# Replacements in a nanobody against Complexin-2

The starting design is a 124-residue nanobody, modelled against a sequence listed as Complexin-2 from Oscillospiraceae, possibly a single domain. Every structure and outcome here is computed, and none is measured.

Target: MEQILDVLYNYIQENRIAYYLNGDPEYCLAGRRMDEAEEWLEANLPPEARARLERLAAARAERDFRYERALFRCGLGLGLELAGSGWLPG

Starting design: QVQLVESGGGLVQPGGSLRLSCAASGFTASLRIMAWFRQAPGKEREGVSWLYVLNDHATYVDSVKDRFTISRHNANNTVYLQMNMLKPEDTAIYYCAASRHPGGGPIPEGYRYWGQGTQVTVSS

Here is the predicted structure of the unmutated complex.
Amino acid sequence: MEQILDVLYNYIQENRIAYYLNGDPEYCLAGRRMDEAEEWLEANLPPEARARLERLAAARAERDFRYERALFRCGLGLGLELAGSGWLPG
Amino acid sequence: QVQLVESGGGLVQPGGSLRLSCAASGFTASLRIMAWFRQAPGKEREGVSWLYVLNDHATYVDSVKDRFTISRHNANNTVYLQMNMLKPEDTAIYYCAASRHPGGGPIPEGYRYWGQGTQVTVSS
Repeated sequence: MEQILDVLYNYIQENRIAYYLNGDPEYCLAGRRMDEAEEWLEANLPPEARARLERLAAARAERDFRYERALFRCGLGLGLELAGSGWLPG
Repeated sequence: QVQLVESGGGLVQPGGSLRLSCAASGFTASLRIMAWFRQAPGKEREGVSWLYVLNDHATYVDSVKDRFTISRHNANNTVYLQMNMLKPEDTAIYYCAASRHPGGGPIPEGYRYWGQGTQVTVSS
């Protein structure tokens, strides 16, 4: 079961989500602002503060990845429920 | 500032193998995806393989499936591209790319950080 969910998640990553995100100017702008801010901080923080920012970035990335997988799983489950009830075309 | 340095390119005969390396340095902890692209003369830059860092999921363009393998060494943030059964049509400059955002896939515009490229030439 969990292997098939990973396969479906990866299918979305390969075939769907990149085109939606790169076609969304608000997503792209937010990403650029994040990148610019992190680059400024990397260049301007003292080493101890920079190391703490790096740990924050790593922790946030891991948390966000798990949130994304959970969101996909919940969305798929809801979609299957709606399809089984006749709300969504099969 | 993430810096990517490729190495391992060169001249090889058809059927040969090469391993490309991409060393990532700087502020790399939040990288979500690392990729190899290539650009043949007169052609657009195309995705070859990309790796989602947090689950090590690798994807390949159809023309290199079963011949190329992307992998990552966690300890030194190095991504490799093992290229086997090389063909003349694999001749290109190969670029390493990376993004802090998960939406890059095969789309060059989804990547902020790029290496300088390494030449791969496959000819007899």

Numbering runs sequentially along each chain, rather than by an antibody scheme.

The nanobody sits across the target's helices. In CDR1, F27 rests against target E42, L53 and E54, and R32 forms a salt bridge with target E68. CDR2 covers target N10, Q13, E14, A61 and F65. CDR3 brings R100 and R112 to an acidic patch, target D35, E38 and E39, with H101 alongside at target G31 and M34.

## CDR1 and the neighboring loops

The first mutant is S30T/N55H. Binder S30 touches target A57, and N55 lies against target F65. Predicted binding is essentially unchanged. T30 keeps its contact, while H55 holds F65, reaches target Y9 and hydrogen-bonds to target N10. These additions bring no net gain, and the start remains the running best.

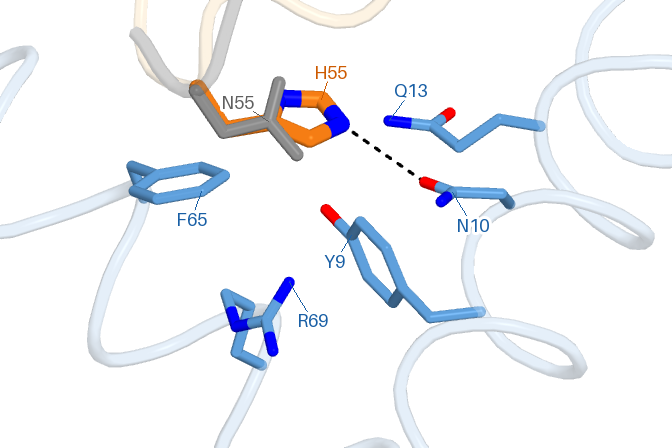
N55H beside target Y9, N10 and F65, with the old side chain gray, the new one orange and target residues blue. Only one of the repeated predictions is pictured each time, with dashes for its possible hydrogen bonds; the text goes by what most predictions agree on, which may be fewer bonds.

S30W/N55K changes the same residues facing target A57 and F65. Computed binding goes down. W30 spreads onto target E38 and L53, and K55 brings its positive charge near target R69. Binder H57 also loses its hydrogen bond to target N10. Charge repulsion or the bulky tryptophan could be responsible.

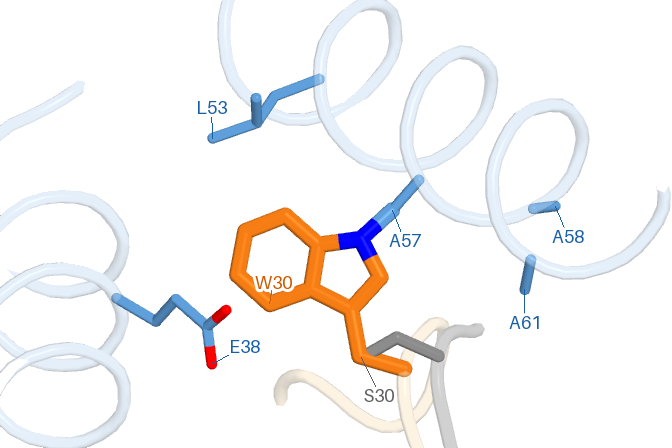
S30W with target E38, L53 and A57.

In H101F/Y113N, binder H101 starts out hydrogen-bonded to target D35 and the G31 backbone, and Y113 to target E39. This mutant is predicted to bind worse. F101 touches target Y27, G31 and M34, but its ring cannot supply those bonds. N113 falls out of contact, and binder R112 shifts its salt bridge from E39 to D35. The lost polar bonds probably outweigh the nonpolar contact.

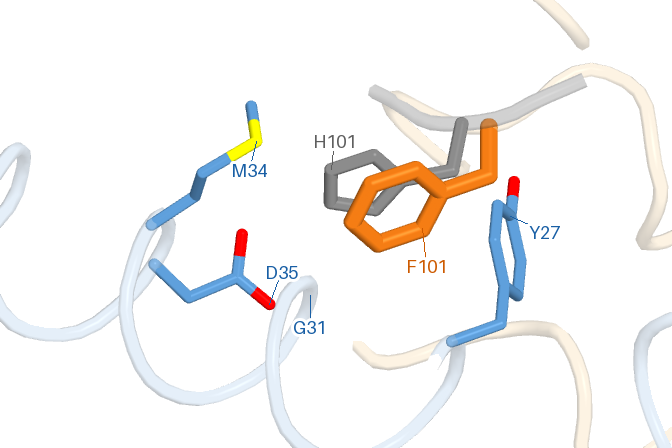
H101F among target Y27, G31, M34 and D35.

F27Y/R32Y replaces the binder ring lying on target E42, L53 and E54 and the arginine paired with target E68. Predicted affinity falls. The tyrosine at 27 keeps those neighbors and bonds to the L53 backbone, though the backbone bond to E42 goes. Y32 offers E68 only a neutral hydrogen bond, so the missing charge is a plausible cause.

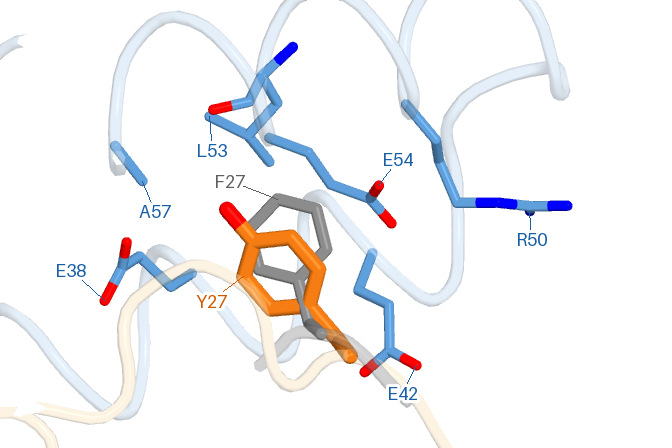
F27Y near target E42, L53 and E54.

S30G removes the binder side chain touching target A57. The modelled interaction gets stronger, and this becomes the running best. G30 makes no lasting contact itself. Instead, binder T28 engages target E42 and R50, while Q1 lets go of E42 and F27 loses contact with E42 and L53. Glycine's small size and flexible backbone may let CDR1 settle more comfortably.

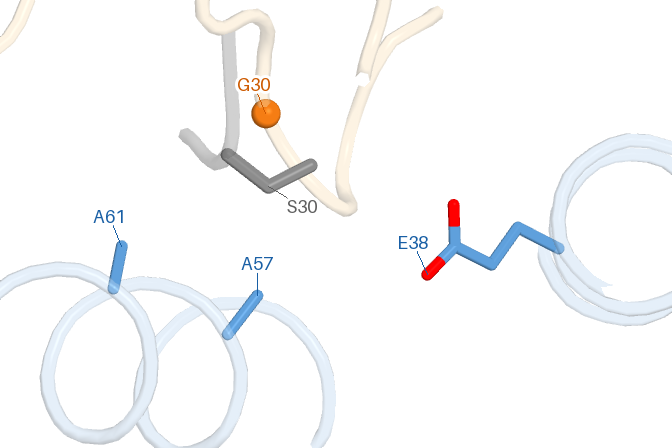
S30G opposite target E38, A57 and A61.

## CDR2 and the flank of CDR3

L54Q/G110P changes binder L54, which lies on target A61 and F65, and G110, which only grazes target N22. Predicted affinity rises, and both replacements join S30G in the running best. Q54 keeps the leucine's partners, and P110 sits against N22. The T28 contacts disappear as those of Q1 and F27 return. Proline may stiffen CDR3, or glutamine may suit a partly exposed site, but their contributions cannot be separated.

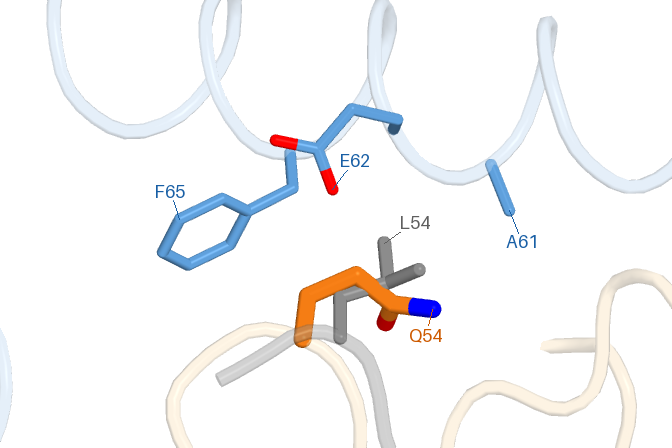
L54Q beside target A61, E62 and F65.

Next is Y52V/G104Q. Binder Y52 touches target Q13 and hydrogen-bonds to its backbone, while G104 skirts target A18 and N22. Computed binding holds level, so neither replacement is kept. V52 trades Q13 for target F65, and Q104 merely brushes A18. The new nonpolar contact may offset the lost bond.

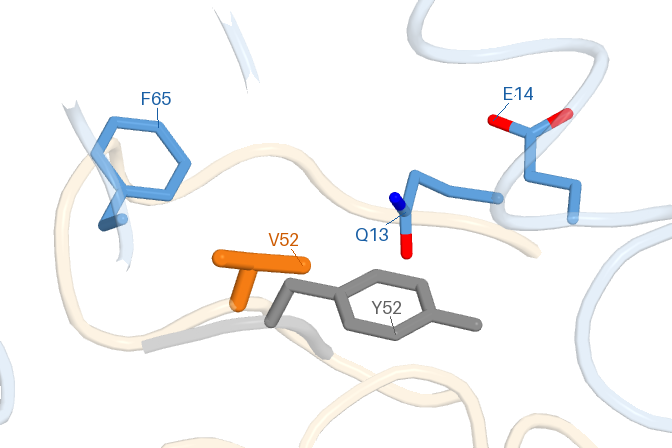
Y52V with target Q13, E14 and F65.

## The acidic patch and its surroundings

F27R/R112G replaces binder F27, now against target E42, L53, E54 and A57, and R112, which touches target D35 and pairs with E39. The modelled interaction gets weaker. R27 forms salt bridges with target E38 and E42 but leaves E54 and A57, and G112 reaches nothing. The new charge pairs apparently cannot repay the combined loss of the ring and the CDR3 arginine.

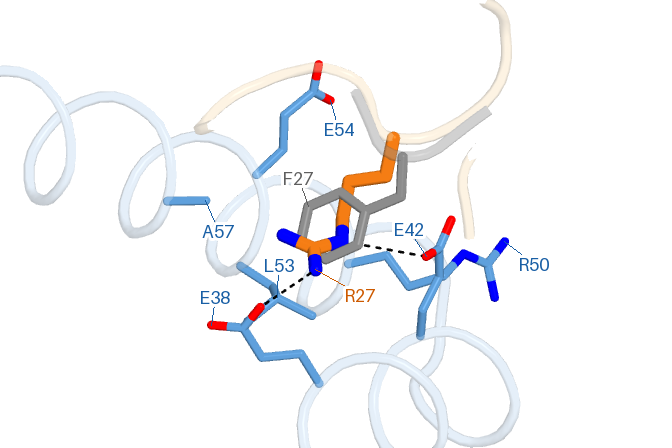
F27R near target E38, E42 and L53.

I107N replaces a binder isoleucine that at this stage rests on target Y19. Predicted binding is about the same. N107 has no persistent partner, which suggests that this hydrophobic contact contributes little. The running best keeps isoleucine.

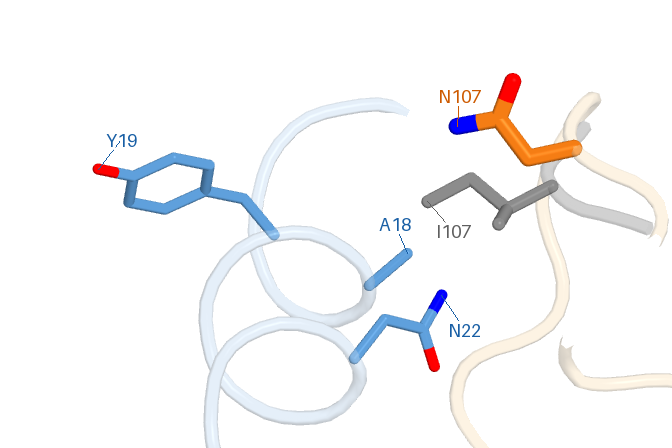
I107N beside target A18, Y19 and N22.

R100N/G103N changes binder R100, salt-bridged to target E38, and G103, loosely adjacent to target A18, L21 and N22. Computed binding goes down sharply. The asparagines hydrogen-bond to E38 and N22 respectively, but the charge pair is gone. Binder Y52 and H101 also lose their bonds to the target backbone, and binder R32 leaves target A61. Losing the charge, or putting a side chain at the glycine, may unsettle the wider fit.

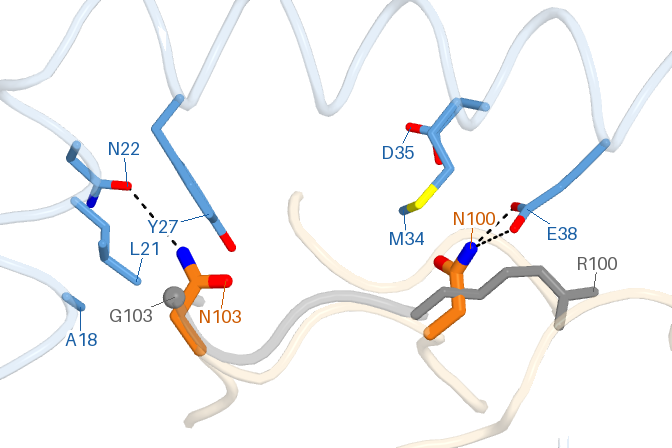
G103N and R100N with target residues including N22 and E38.

P110E swaps the binder proline lying against target N22. Predicted affinity stays where it was, and proline is retained. E110 touches N22 too, so the rigid ring seems unnecessary for this contact.

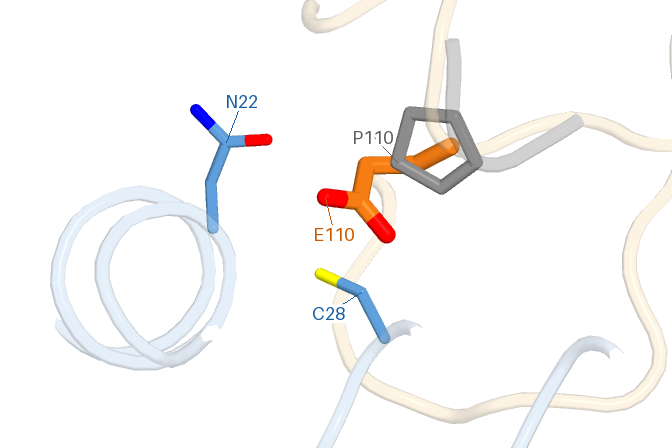
P110E near target N22 and C28.

R32L/R112E replaces the binder arginines paired with target E68 and E39, the former also touching target A61. This mutant is predicted to bind far worse. L32 loses contact, and E112 puts a negative charge near target D35. Binder H101 also loses its bond to target G31 and its close fit against M34 and D35. Broken salt bridges compounded by repulsion are the likely explanation.

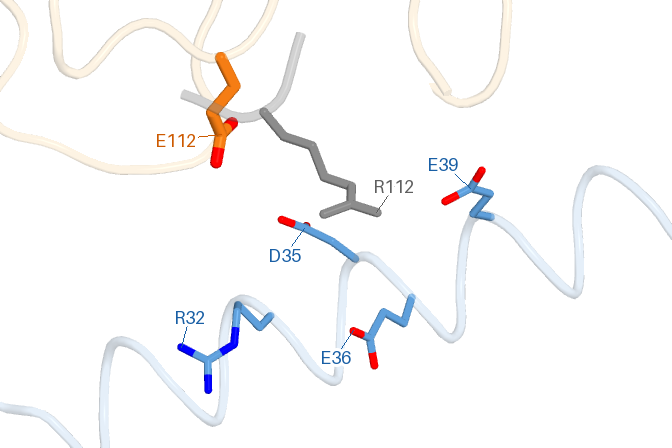
R112E beside target D35, E36 and E39.

In R100K/P102I, binder R100 begins paired with target E38, and P102 lies just within reach of target L21, Y27 and E68. Predicted binding is improved, and both replacements enter the running best. K100 preserves the salt bridge and lies against E38, which binder F27 now touches too. I102 meets L21 and makes a backbone hydrogen bond to target Y27. Replacing proline frees a backbone NH and here supplies a branched nonpolar side chain, which could explain the gain, though lysine may share the credit.

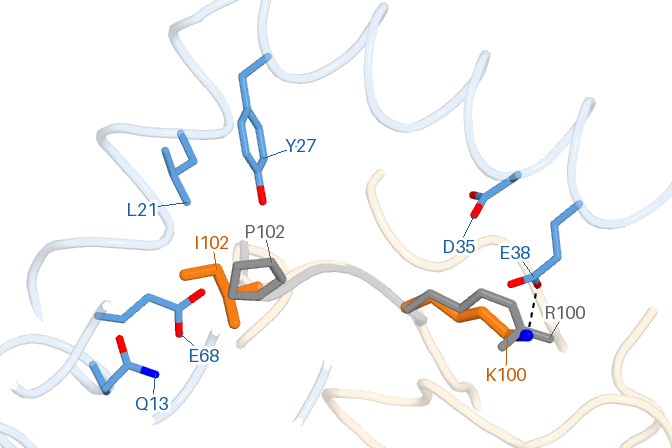
P102I and R100K with target L21, Y27 and E38.

## Polar positions and the CDR1 contact surface

D56S alters a binder residue with no regular target partner. Computed binding is effectively unchanged, and aspartate stays. S56 is equally detached, which probably explains the indifference.

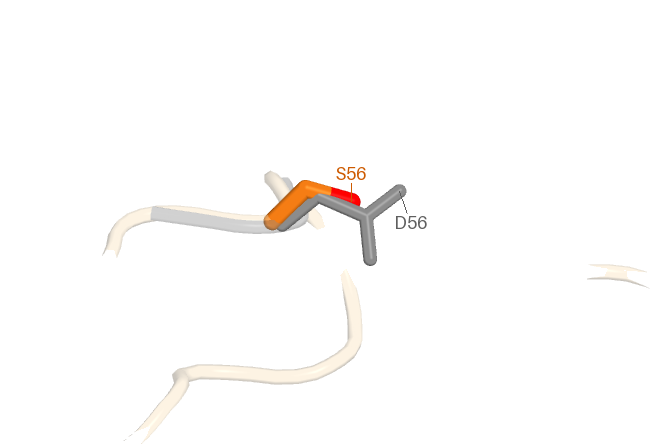
D56S, with no target residue close enough to be drawn.

H57Y/H101Q replaces both histidines that bond to the target. Binder H57 touches target N10 and bonds to E14, while H101 lies on target M34 and bonds to G31 and D35. The modelled interaction is about as strong as before, and the histidines remain. Y57 reproduces the old contacts, and Q101 keeps the hydrogen bonds despite leaving M34. Set beside the phenylalanine mutant, this suggests that hydrogen bonding matters more at 101 than a ring does.

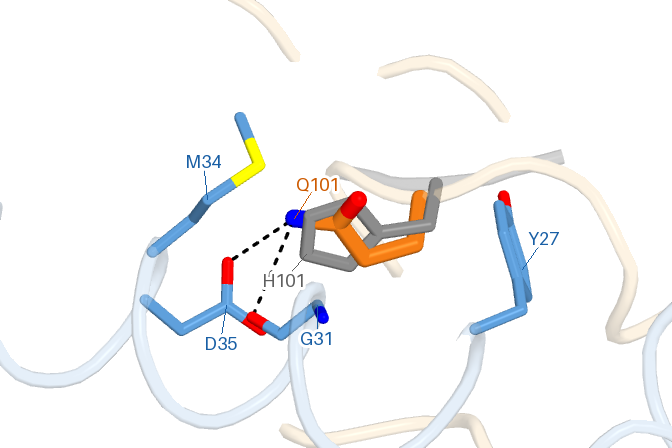
H101Q among target Y27, G31, M34 and D35.

G30L/R32G changes binder G30, which skims target A57, A58 and A61, and binder R32, which touches A61 and pairs with target E68. Predicted affinity falls steeply. L30 contacts target E38 and A57, both of which binder F27 loses, and G32 touches nothing. Binder N55 also loses a hydrogen bond to target N10. Leucine may crowd out F27 while the missing salt bridge loosens the loop.

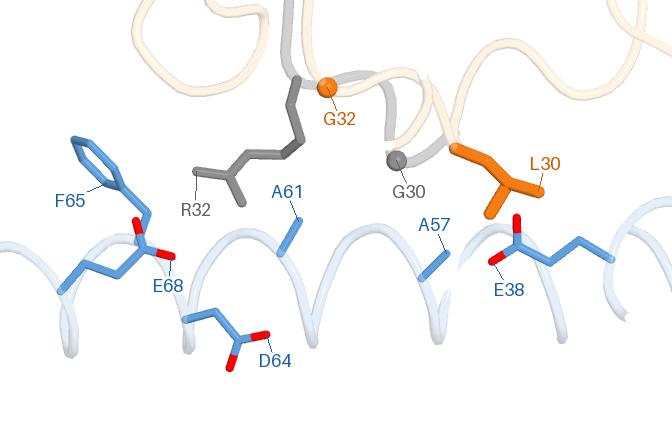
G30L and R32G with target E38, A57, A61 and E68.

## The resulting interface

The best design overall carries S30G/L54Q/R100K/P102I/G110P. It is predicted to bind far better than the start, with a confidently modelled interface.

Final design: QVQLVESGGGLVQPGGSLRLSCAASGFTAGLRIMAWFRQAPGKEREGVSWLYVQNDHATYVDSVKDRFTISRHNANNTVYLQMNMLKPEDTAIYYCAASKHIGGGPIPEPYRYWGQGTQVTVSS

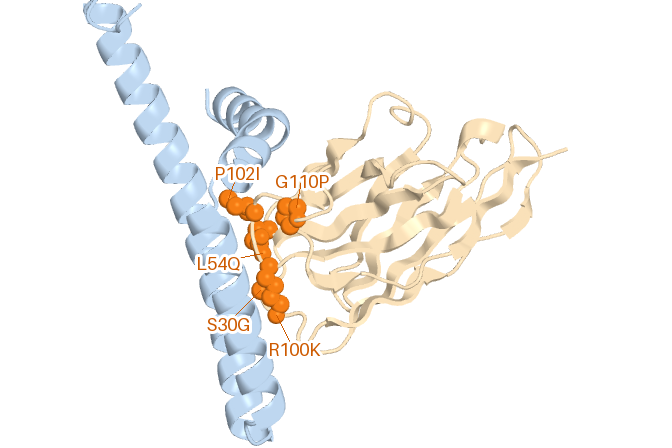
The whole final complex, with the target pale blue, the binder pale orange and side chains that differ from the start as orange spheres.

The predictions favor positive side chains at binder 32, 100 and 112, facing target E68, E38 and E39. Every mutant that removes one of these charges is predicted to bind worse, although each also carries another replacement. Arginine occupies 32 and 112, and lysine serves at 100.

Around these charges, the models favor phenylalanine at binder 27 over target L53 and A57, glycine at 30, and a hydrogen-bonding side chain at 101 for target G31 and D35. The best design also has isoleucine at 102 against target L21, glycine at 103, and Y113 bonded to target E39. Binder 56, 107 and 110 accept the single replacements tried, and 52 and 57 appear tolerant within paired ones.

The features to avoid, as inferred from paired replacements, are bulk at binder 30, loss of the polar groups at 101 and 113, and like charges facing each other, whether lysine at 55 near target R69 or glutamate at 112 near target D35.